A helical surface that mixes valine and leucine with arginine, aspartate and glutamate poses a double chemical problem: a binder must cover the nonpolar side chains without burying the neighbouring charges unpartnered. The DUF2384 domain-containing protein of Sanguibacter suaedae presents such a surface, here to a nanobody. All structures and binding effects described are computed predictions rather than measurements.

The target sequence is MSISAIVEAHGNTTRMNDHEVARRLVNHLGATAVAALAGSKDAKAPFRWMKETTPSAGASERMRVAHRVWQVLADGENEHTARAWFVGANPLLGEQSPVLALREGRCTEVLQAATAFLDGSWGA

The starting nanobody is QVQLVESGGGLVQAGGSLRLSCAASGITFSINVMAWYRQDPGKQRALVARITRGGRTEYDDSVKGRFTISRDNAKNTVHLQMNSLKPEDTAVYYCNAENYLFREDYWGQGTQVTVSS

A model of the two together, with the target as the first chain:
Amino acid sequence: MSISAIVEAHGNTTRMNDHEVARRLVNHLGATAVAALAGSKDAKAPFRWMKETTPSAGASERMRVAHRVWQVLADGENEHTARAWFVGANPLLGEQSPVLALREGRCTEVLQAATAFLDGSWGA
Amino acid sequence: QVQLVESGGGLVQAGGSLRLSCAASGITFSINVMAWYRQDPGKQRALVARITRGGRTEYDDSVKGRFTISRDNAKNTVHLQMNSLKPEDTAVYYCNAENYLFREDYWGQGTQVTVSS
């Protein structure tokens, strides 16, 4: 059993740098949604984050929450369902979309809404 | 109030089989990534097998083809079927639940597996 296996068990998303998180989210959700959820007024900011620019701490936090949610939603579901969840009105978020709730810093509420969705959709 | 309770460990001869079980309570089981870790005397815990909510599995190379992890979300249990056991598999085995959304880990107290030559 290697040191790498031990470290991987405790922090898969944590080890990923901001540029890679941005790249993956843009591939999944598109740059417009990523800019929105990260709290940026600049729709092109995610393209810069993918390459050379370090996002603010707040934008990084929001993107990392979104990436964790995406990973869990896409496991066992199709990507269309995961994408639709991010942009659709959510009753646990006051009929706001998860993208817009993340933009407002409501990270814990988004994680709770994702938990409720996944628990209700998990079948035997 | 989270509890992970392992069972099924014991003494077995090389070449034999054991089936480890872990019963979970106090968590939203279905969204957790479940895993088995082992701990050798004097060493840190090491990943043996992992299974995601969707059923995707990962194994340490040393157990691939011999061990099978499975889960039953209706019963809140995870299992490790250990076949073709070797003396090198002797360790304390721990059940682990990881909530990726909230970045939380929970651990059982462990079950001893001893493989005699």
């Amino acid at each position: 059993m290697s040191i790498s296996a031990i470290v991987e068990a405790h922090g898969n998303t944590t080890r990923m740098n901001d540029h890679e998180v941005a790249r993956r989210l843009v591939n999944h959700l598109g740059a417009t949604a990523v800019a929105a959820l990260a709290g940026s007024k600049d729709a092109k900011a995610p393209f810069r984050w993918m390459k050379e620019t370090t996002p603010s701490a707040g934008a990084s936090e929001r993107m990392r929450v979104a990436h964790r949610v995406w990973q869990v939603l896409a496991d066992g579901e199709n990507e269309h369902t995961a994408r639709a969840w991010f942009v659709g009105a959510n009753p646990l978020l006051g009929e706001q979309s998860p993208v817009l709730a993340l933009r407002e810093g409501r990270c814990t509420e988004v994680l709770q809404a994702a938990t409720a969705f996944l628990d209700g959709s998990w079948g035997a | 109030q989270v509890q992970l309770v392992e069972s099924g460990g014991g003494l077995v001869q090389a070449g034999g089989s054991l089936r480890l079980s872990c019963a979970a309570s106090g968590i939203t089981f279905s969204i957790n990534v479940m895993a088995w870790y082992r701990q050798d005397p004097g060493k840190q815990r090491a990943l043996v097998a992992r299974i995601t909510r969707g059923g995707r599995t990962e194994y340490d190379d040393s157990v691939k083809g011999r061990f099978t992890i499975s889960r039953d979300n209706a019963k809140n249990t995870v299992h490790l079927q250990m076949n073709s056991l070797k003396p090198e598999d002797t360790a304390v085995y721990y059940c682990n639940a990881e909530n990726y959304l909230f970045r939380e880990d929970y651990w059982g107290q462990g079950t001893q597996v001893t493989v005699s030559s």

Residues are numbered sequentially along each chain, not by an antibody scheme. At the outset, the binder's CDR1 lies against the target's T115, L118 and D119, its CDR2 hydrogen-bonds to D75, and its CDR3 covers R68 and a nonpolar patch formed by V69, V72, L111 and A114. Each candidate carries binder mutations and is compared with the parent sequence, the best design up to that point.

When Y100→I is introduced into CDR3, predicted binding improves. The tyrosine rests only on the target's V72, whereas isoleucine keeps that contact, packs against R68 and allows a backbone hydrogen bond to it. The compact, branched side chain probably lets the loop settle closer. This candidate becomes the parent sequence.

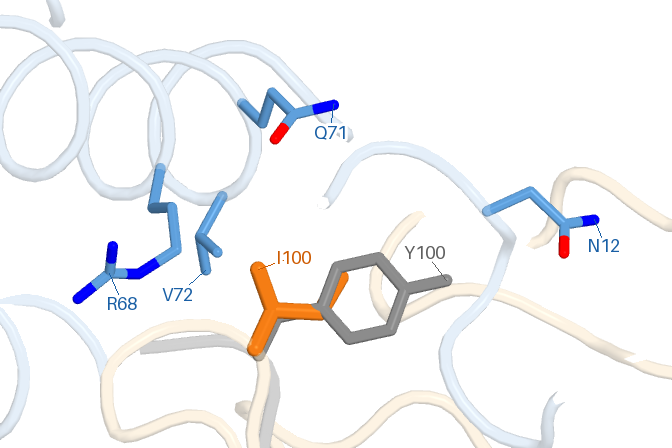
Y100→I is shown beside the target's R68, Q71 and V72, with the old side chain gray, the new one orange and target residues blue, as in all close-ups. In every panel, a dashed line is a polar contact in that particular model; some don't hold up in repeat predictions, and the text doesn't count them.

If L101→I + R103→G goes ahead, the parent sequence is expected to remain by far the better binder. The parent's L101 fills the target's nonpolar patch and its R103 lies against R68, but the candidate cannot be placed reliably on the target. Branching nearer the backbone may spoil the fit at 101, or glycine may loosen CDR3; the two effects cannot be separated.

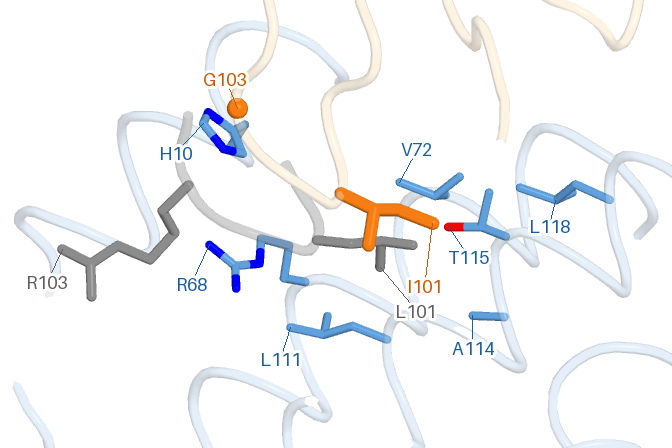
L101→I + R103→G is shown with the target's R68, V72, L111 and A114.

Edited by S30→R + R103→E, the nanobody is predicted to bind more strongly. In CDR3, R103 holds a positive charge close to the target's R68, and glutamate replaces this likely repulsion with a salt bridge. In CDR1, a serine that only grazes the target becomes an arginine packed against its D119. The pose shifts, either mutation may contribute, and both are carried forward.

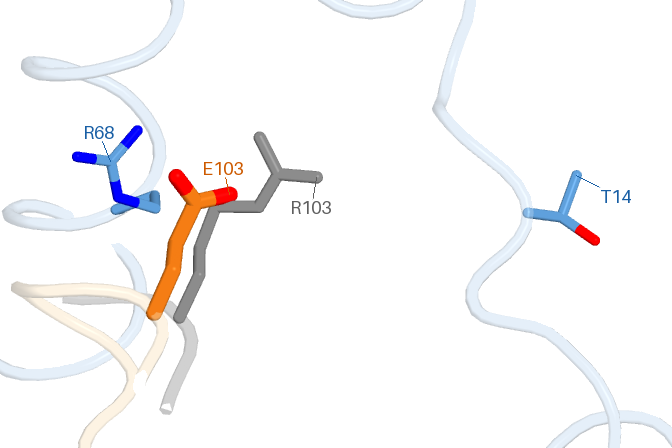
R103→E is shown with the target's T14 and R68.

The pair I100→V + F102→L makes modelled binding far worse. Valine keeps the target's V72 but loses both the packing and the backbone hydrogen bond to R68, while leucine gives up the phenylalanine's contact with L111. The binder's I31 also leaves the target's T115. The smaller side chains apparently lack the reach to hold CDR3 in place, and neither is kept.

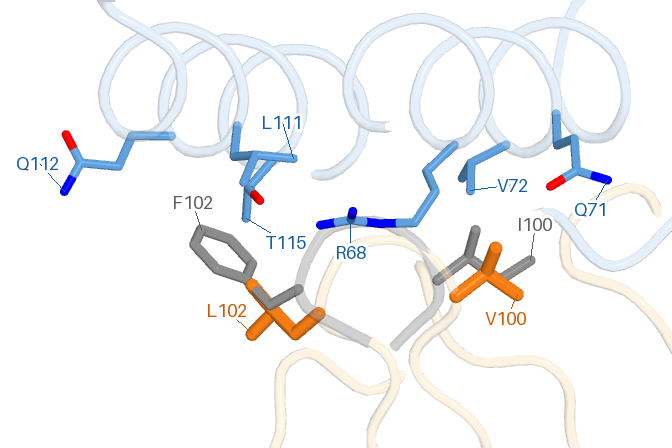
I100→V + F102→L is shown with the target's R68, V72 and L111.

When E58→N enters CDR2, predicted binding holds steady. The glutamate has no persistent partner in the parent sequence, and asparagine merely brushes the target's I6 in a shifted pose. Charge here seems to matter little, and E58 stays.

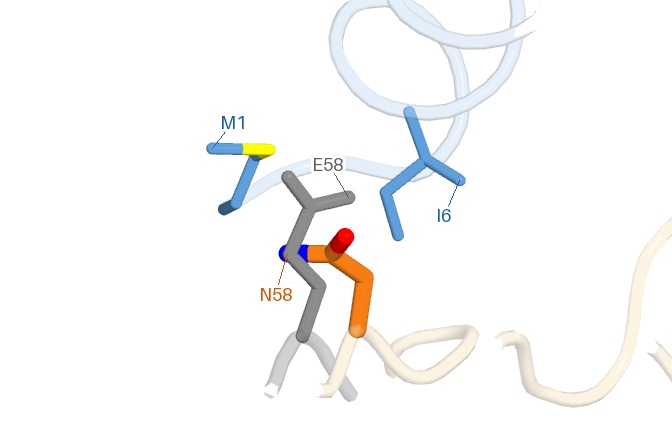
E58→N is shown with the target's M1 and I6.

With R30→Q + Y59→L + I100→W, the candidate is expected to fall far behind the parent sequence. Tryptophan spreads across the target's H10, G11, Q71, V72 and D75 but abandons R68. Glutamine trades the target's D119 for W122, and leucine, replacing an uninvolved tyrosine, scarcely reaches I3. As the pose moves, new contacts form elsewhere, but the binder's T28 and I31 lose their hold on the target's T115, L118 and D119. The added surface seems a poor exchange for these anchors, and the set is discarded.

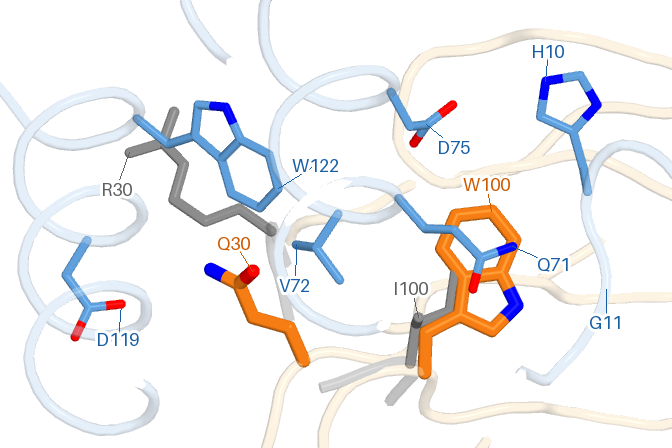
I100→W and R30→Q are shown with the target's H10, Q71, V72, D119 and W122.

Edited by E58→D, the nanobody should bind about as strongly as before, according to the prediction. Unlike the unengaged glutamate, aspartate packs on the target's I6 and hydrogen-bonds to H10, and the binder's framework L47 reaches I3 and I6. Why these additions bring no gain is unclear, and the parent sequence stands.

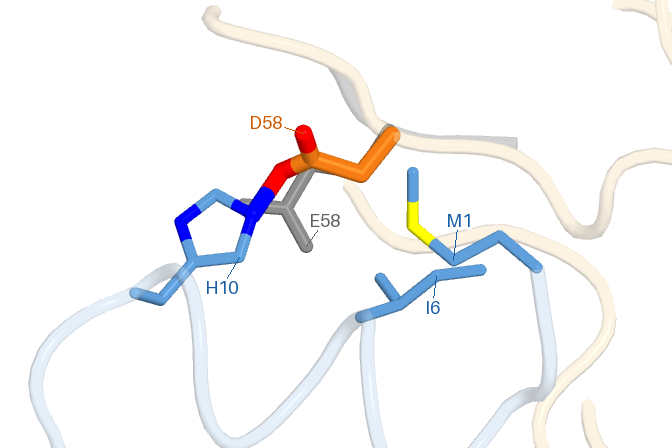
E58→D is shown with the target's I6 and H10.

The combination I31→V + E58→N makes no appreciable difference to computed binding. Valine covers the target's T115 and L118 just as isoleucine does, suggesting that the extra carbon is dispensable, and asparagine now rests on I6. The candidate is not adopted.

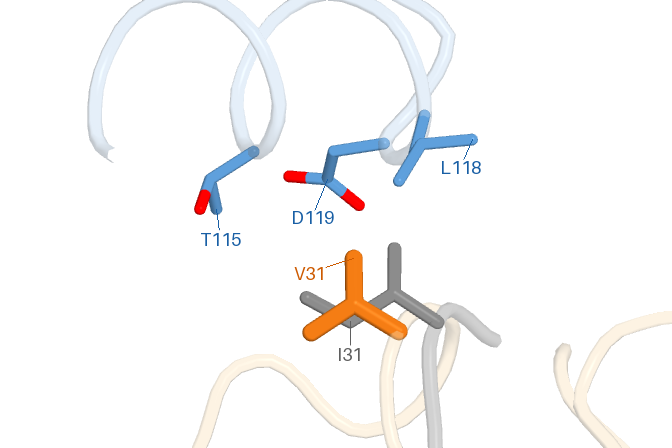
I31→V is shown with the target's T115, L118 and D119.

When E103→L is introduced, predicted binding declines. Leucine still packs against the target's R68 but cannot form the glutamate's salt bridge. This single mutation suggests that the charge pairing adds something that packing alone does not, and E103 is retained.

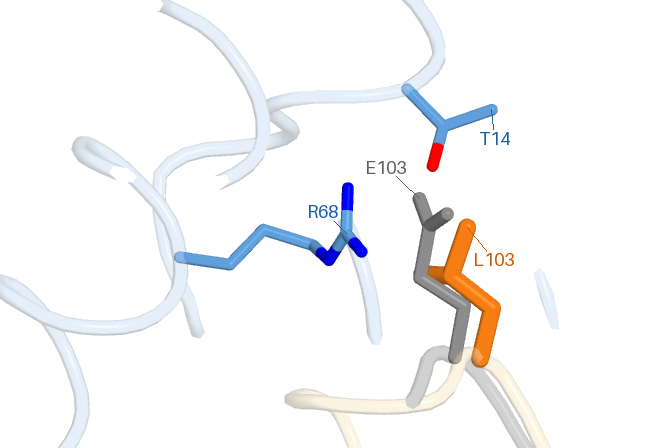
E103→L is shown with the target's T14 and R68.

If R53→K + L101→I + E103→A goes ahead, the parent sequence is predicted to be much the stronger binder. No dependable pose emerges. The mutations disturb R53, which hydrogen-bonds to the target's V72 backbone, along with the leucine in the nonpolar patch and the salt bridge to R68. L101→I again coincides with a change at 103, so its own cost remains unknown. None is carried forward.

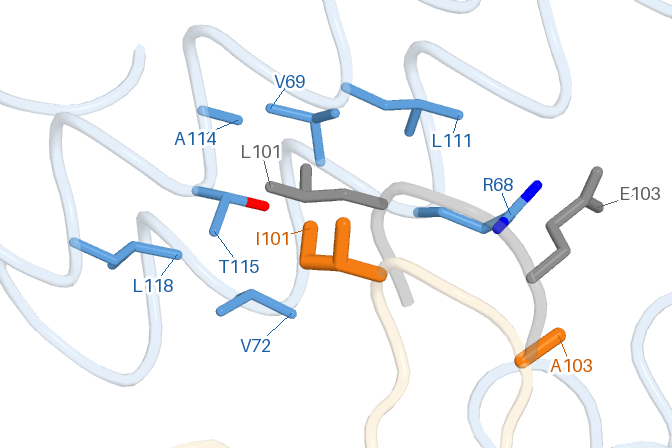
L101→I and E103→A are shown with the target's R68, V69, V72 and L111.

Edited by I100→L, the nanobody is expected to bind less strongly. Leucine preserves the backbone hydrogen bond to the target's R68 and the contact with V72, but no longer packs on R68. Since the two residues are isomers, shape is the likely cause, and isoleucine stays.

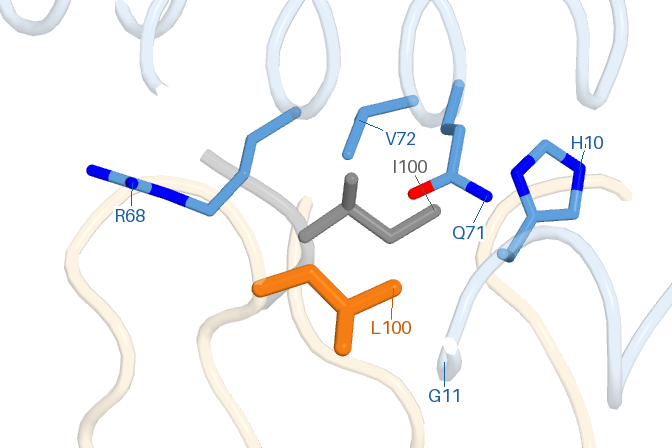
I100→L is shown with the target's R68, Q71 and V72.

The pair F102→W + E103→G makes predicted binding far worse. Tryptophan extends the contact with the target's L111 to T108 and Q112 and hydrogen-bonds to T115. Glycine, however, loses R68 altogether, and the binder's I31 slips off T115. The missing salt bridge plausibly explains part of the decline, so tryptophan cannot be judged alone. The parent sequence is unchanged.

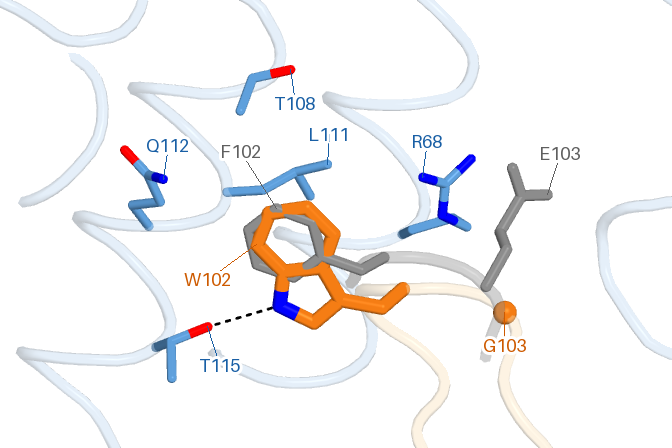
F102→W + E103→G is shown with the target's R68, L111, Q112 and T115.

When I31→V + N32→L + R53→G is introduced, predicted binding improves. Valine keeps the target's T115 and L118, and position 32 has no lasting contact before or after. Glycine sheds the arginine's contacts with the target's V72, G76 and L118 but retains the backbone hydrogen bond to D75. In the shifted pose, the binder's R30 leaves the target's D119, forms a salt bridge with E77, packs on L118 and hydrogen-bonds to the G76 backbone. Removing one arginine may make room for the other, though no candidate isolates this. All three mutations enter the parent sequence.

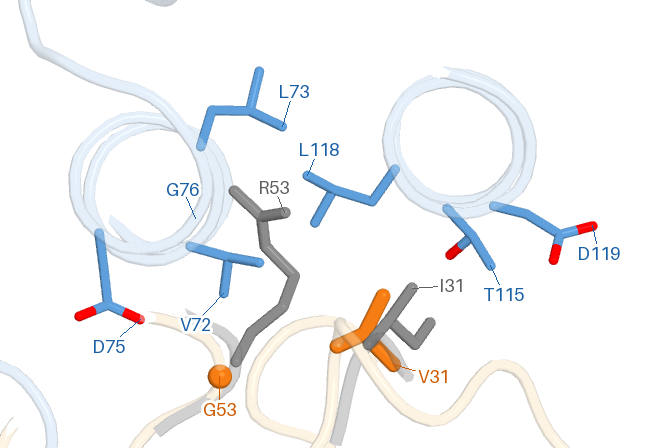
R53→G and I31→V are shown with the target's D75, G76, T115 and L118.

With R30→M + V31→R + R56→V, the candidate is expected to bind far more weakly than the parent sequence. Methionine rests on the target's W122, forfeiting the salt bridge to E77 and the hydrogen bonds to the G76 and L118 backbones. R31 keeps the valine's contacts and pairs with the target's D119, while position 56 stays marginal and the binder's T28 loses T115. The new ion pair apparently cannot replace the network around R30, and the candidate is set aside.

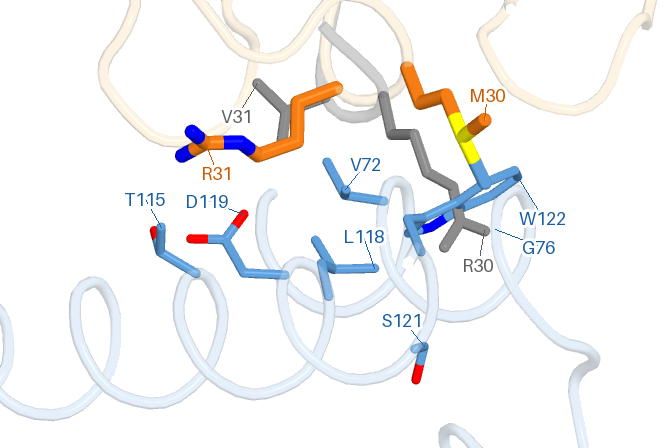
V31→R and R30→M are shown with the target's G76, L118, D119 and W122.

Edited by E98→L in CDR3, the nanobody is predicted to bind about as strongly. Leucine reaches the target's H10, where glutamate has no stable contact, but this peripheral packing seems to add little and is not kept.

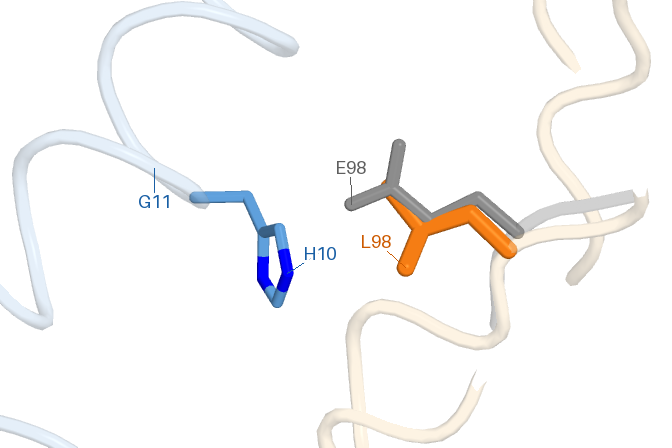
E98→L is shown with the target's H10 and G11.

The best design overall carries S30→R + I31→V + N32→L + R53→G + Y100→I + R103→E. Its interface is modelled with confidence, and it is predicted to bind far better than the starting nanobody.

The final sequence is QVQLVESGGGLVQAGGSLRLSCAASGITFRVLVMAWYRQDPGKQRALVARITGGGRTEYDDSVKGRFTISRDNAKNTVHLQMNSLKPEDTAVYYCNAENILFEEDYWGQGTQVTVSS

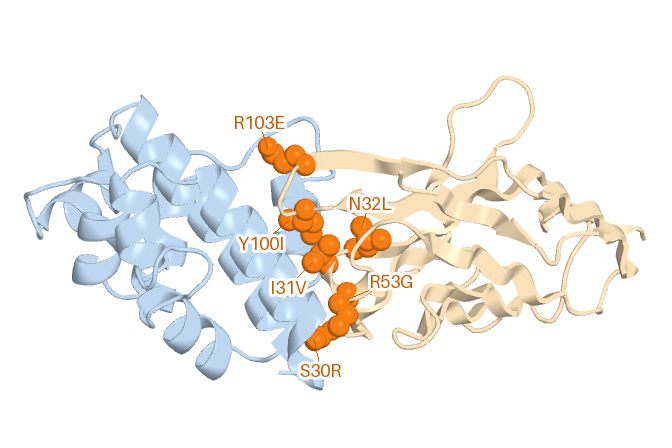
The final complex is shown with the target pale blue, the binder pale orange and the side chains that differ from the start as orange spheres.

The predictions favor a binder that grips the target's R68 through CDR3, with isoleucine at 100 packed against it and glutamate at 103 pairing with its charge. Between these, L101 fills the nonpolar patch and F102 covers the target's L111, although neither is tested alone. In CDR1, they favor an arginine at 30 that reaches the target's E77 and nearby backbone, and a modest aliphatic residue at 31 over T115 and L118. CDR2 holds the target's D75 through T52 and the backbone at 53 and 54, with glycine sufficing at 53. The substitutions tried at binder positions 58 and 98 offer no predicted gain. The changes to avoid are removing the acid at 103, placing aromatic bulk or leucine at 100, and trading the anchors on the target's R68 and E77 for extra contacts at the rim.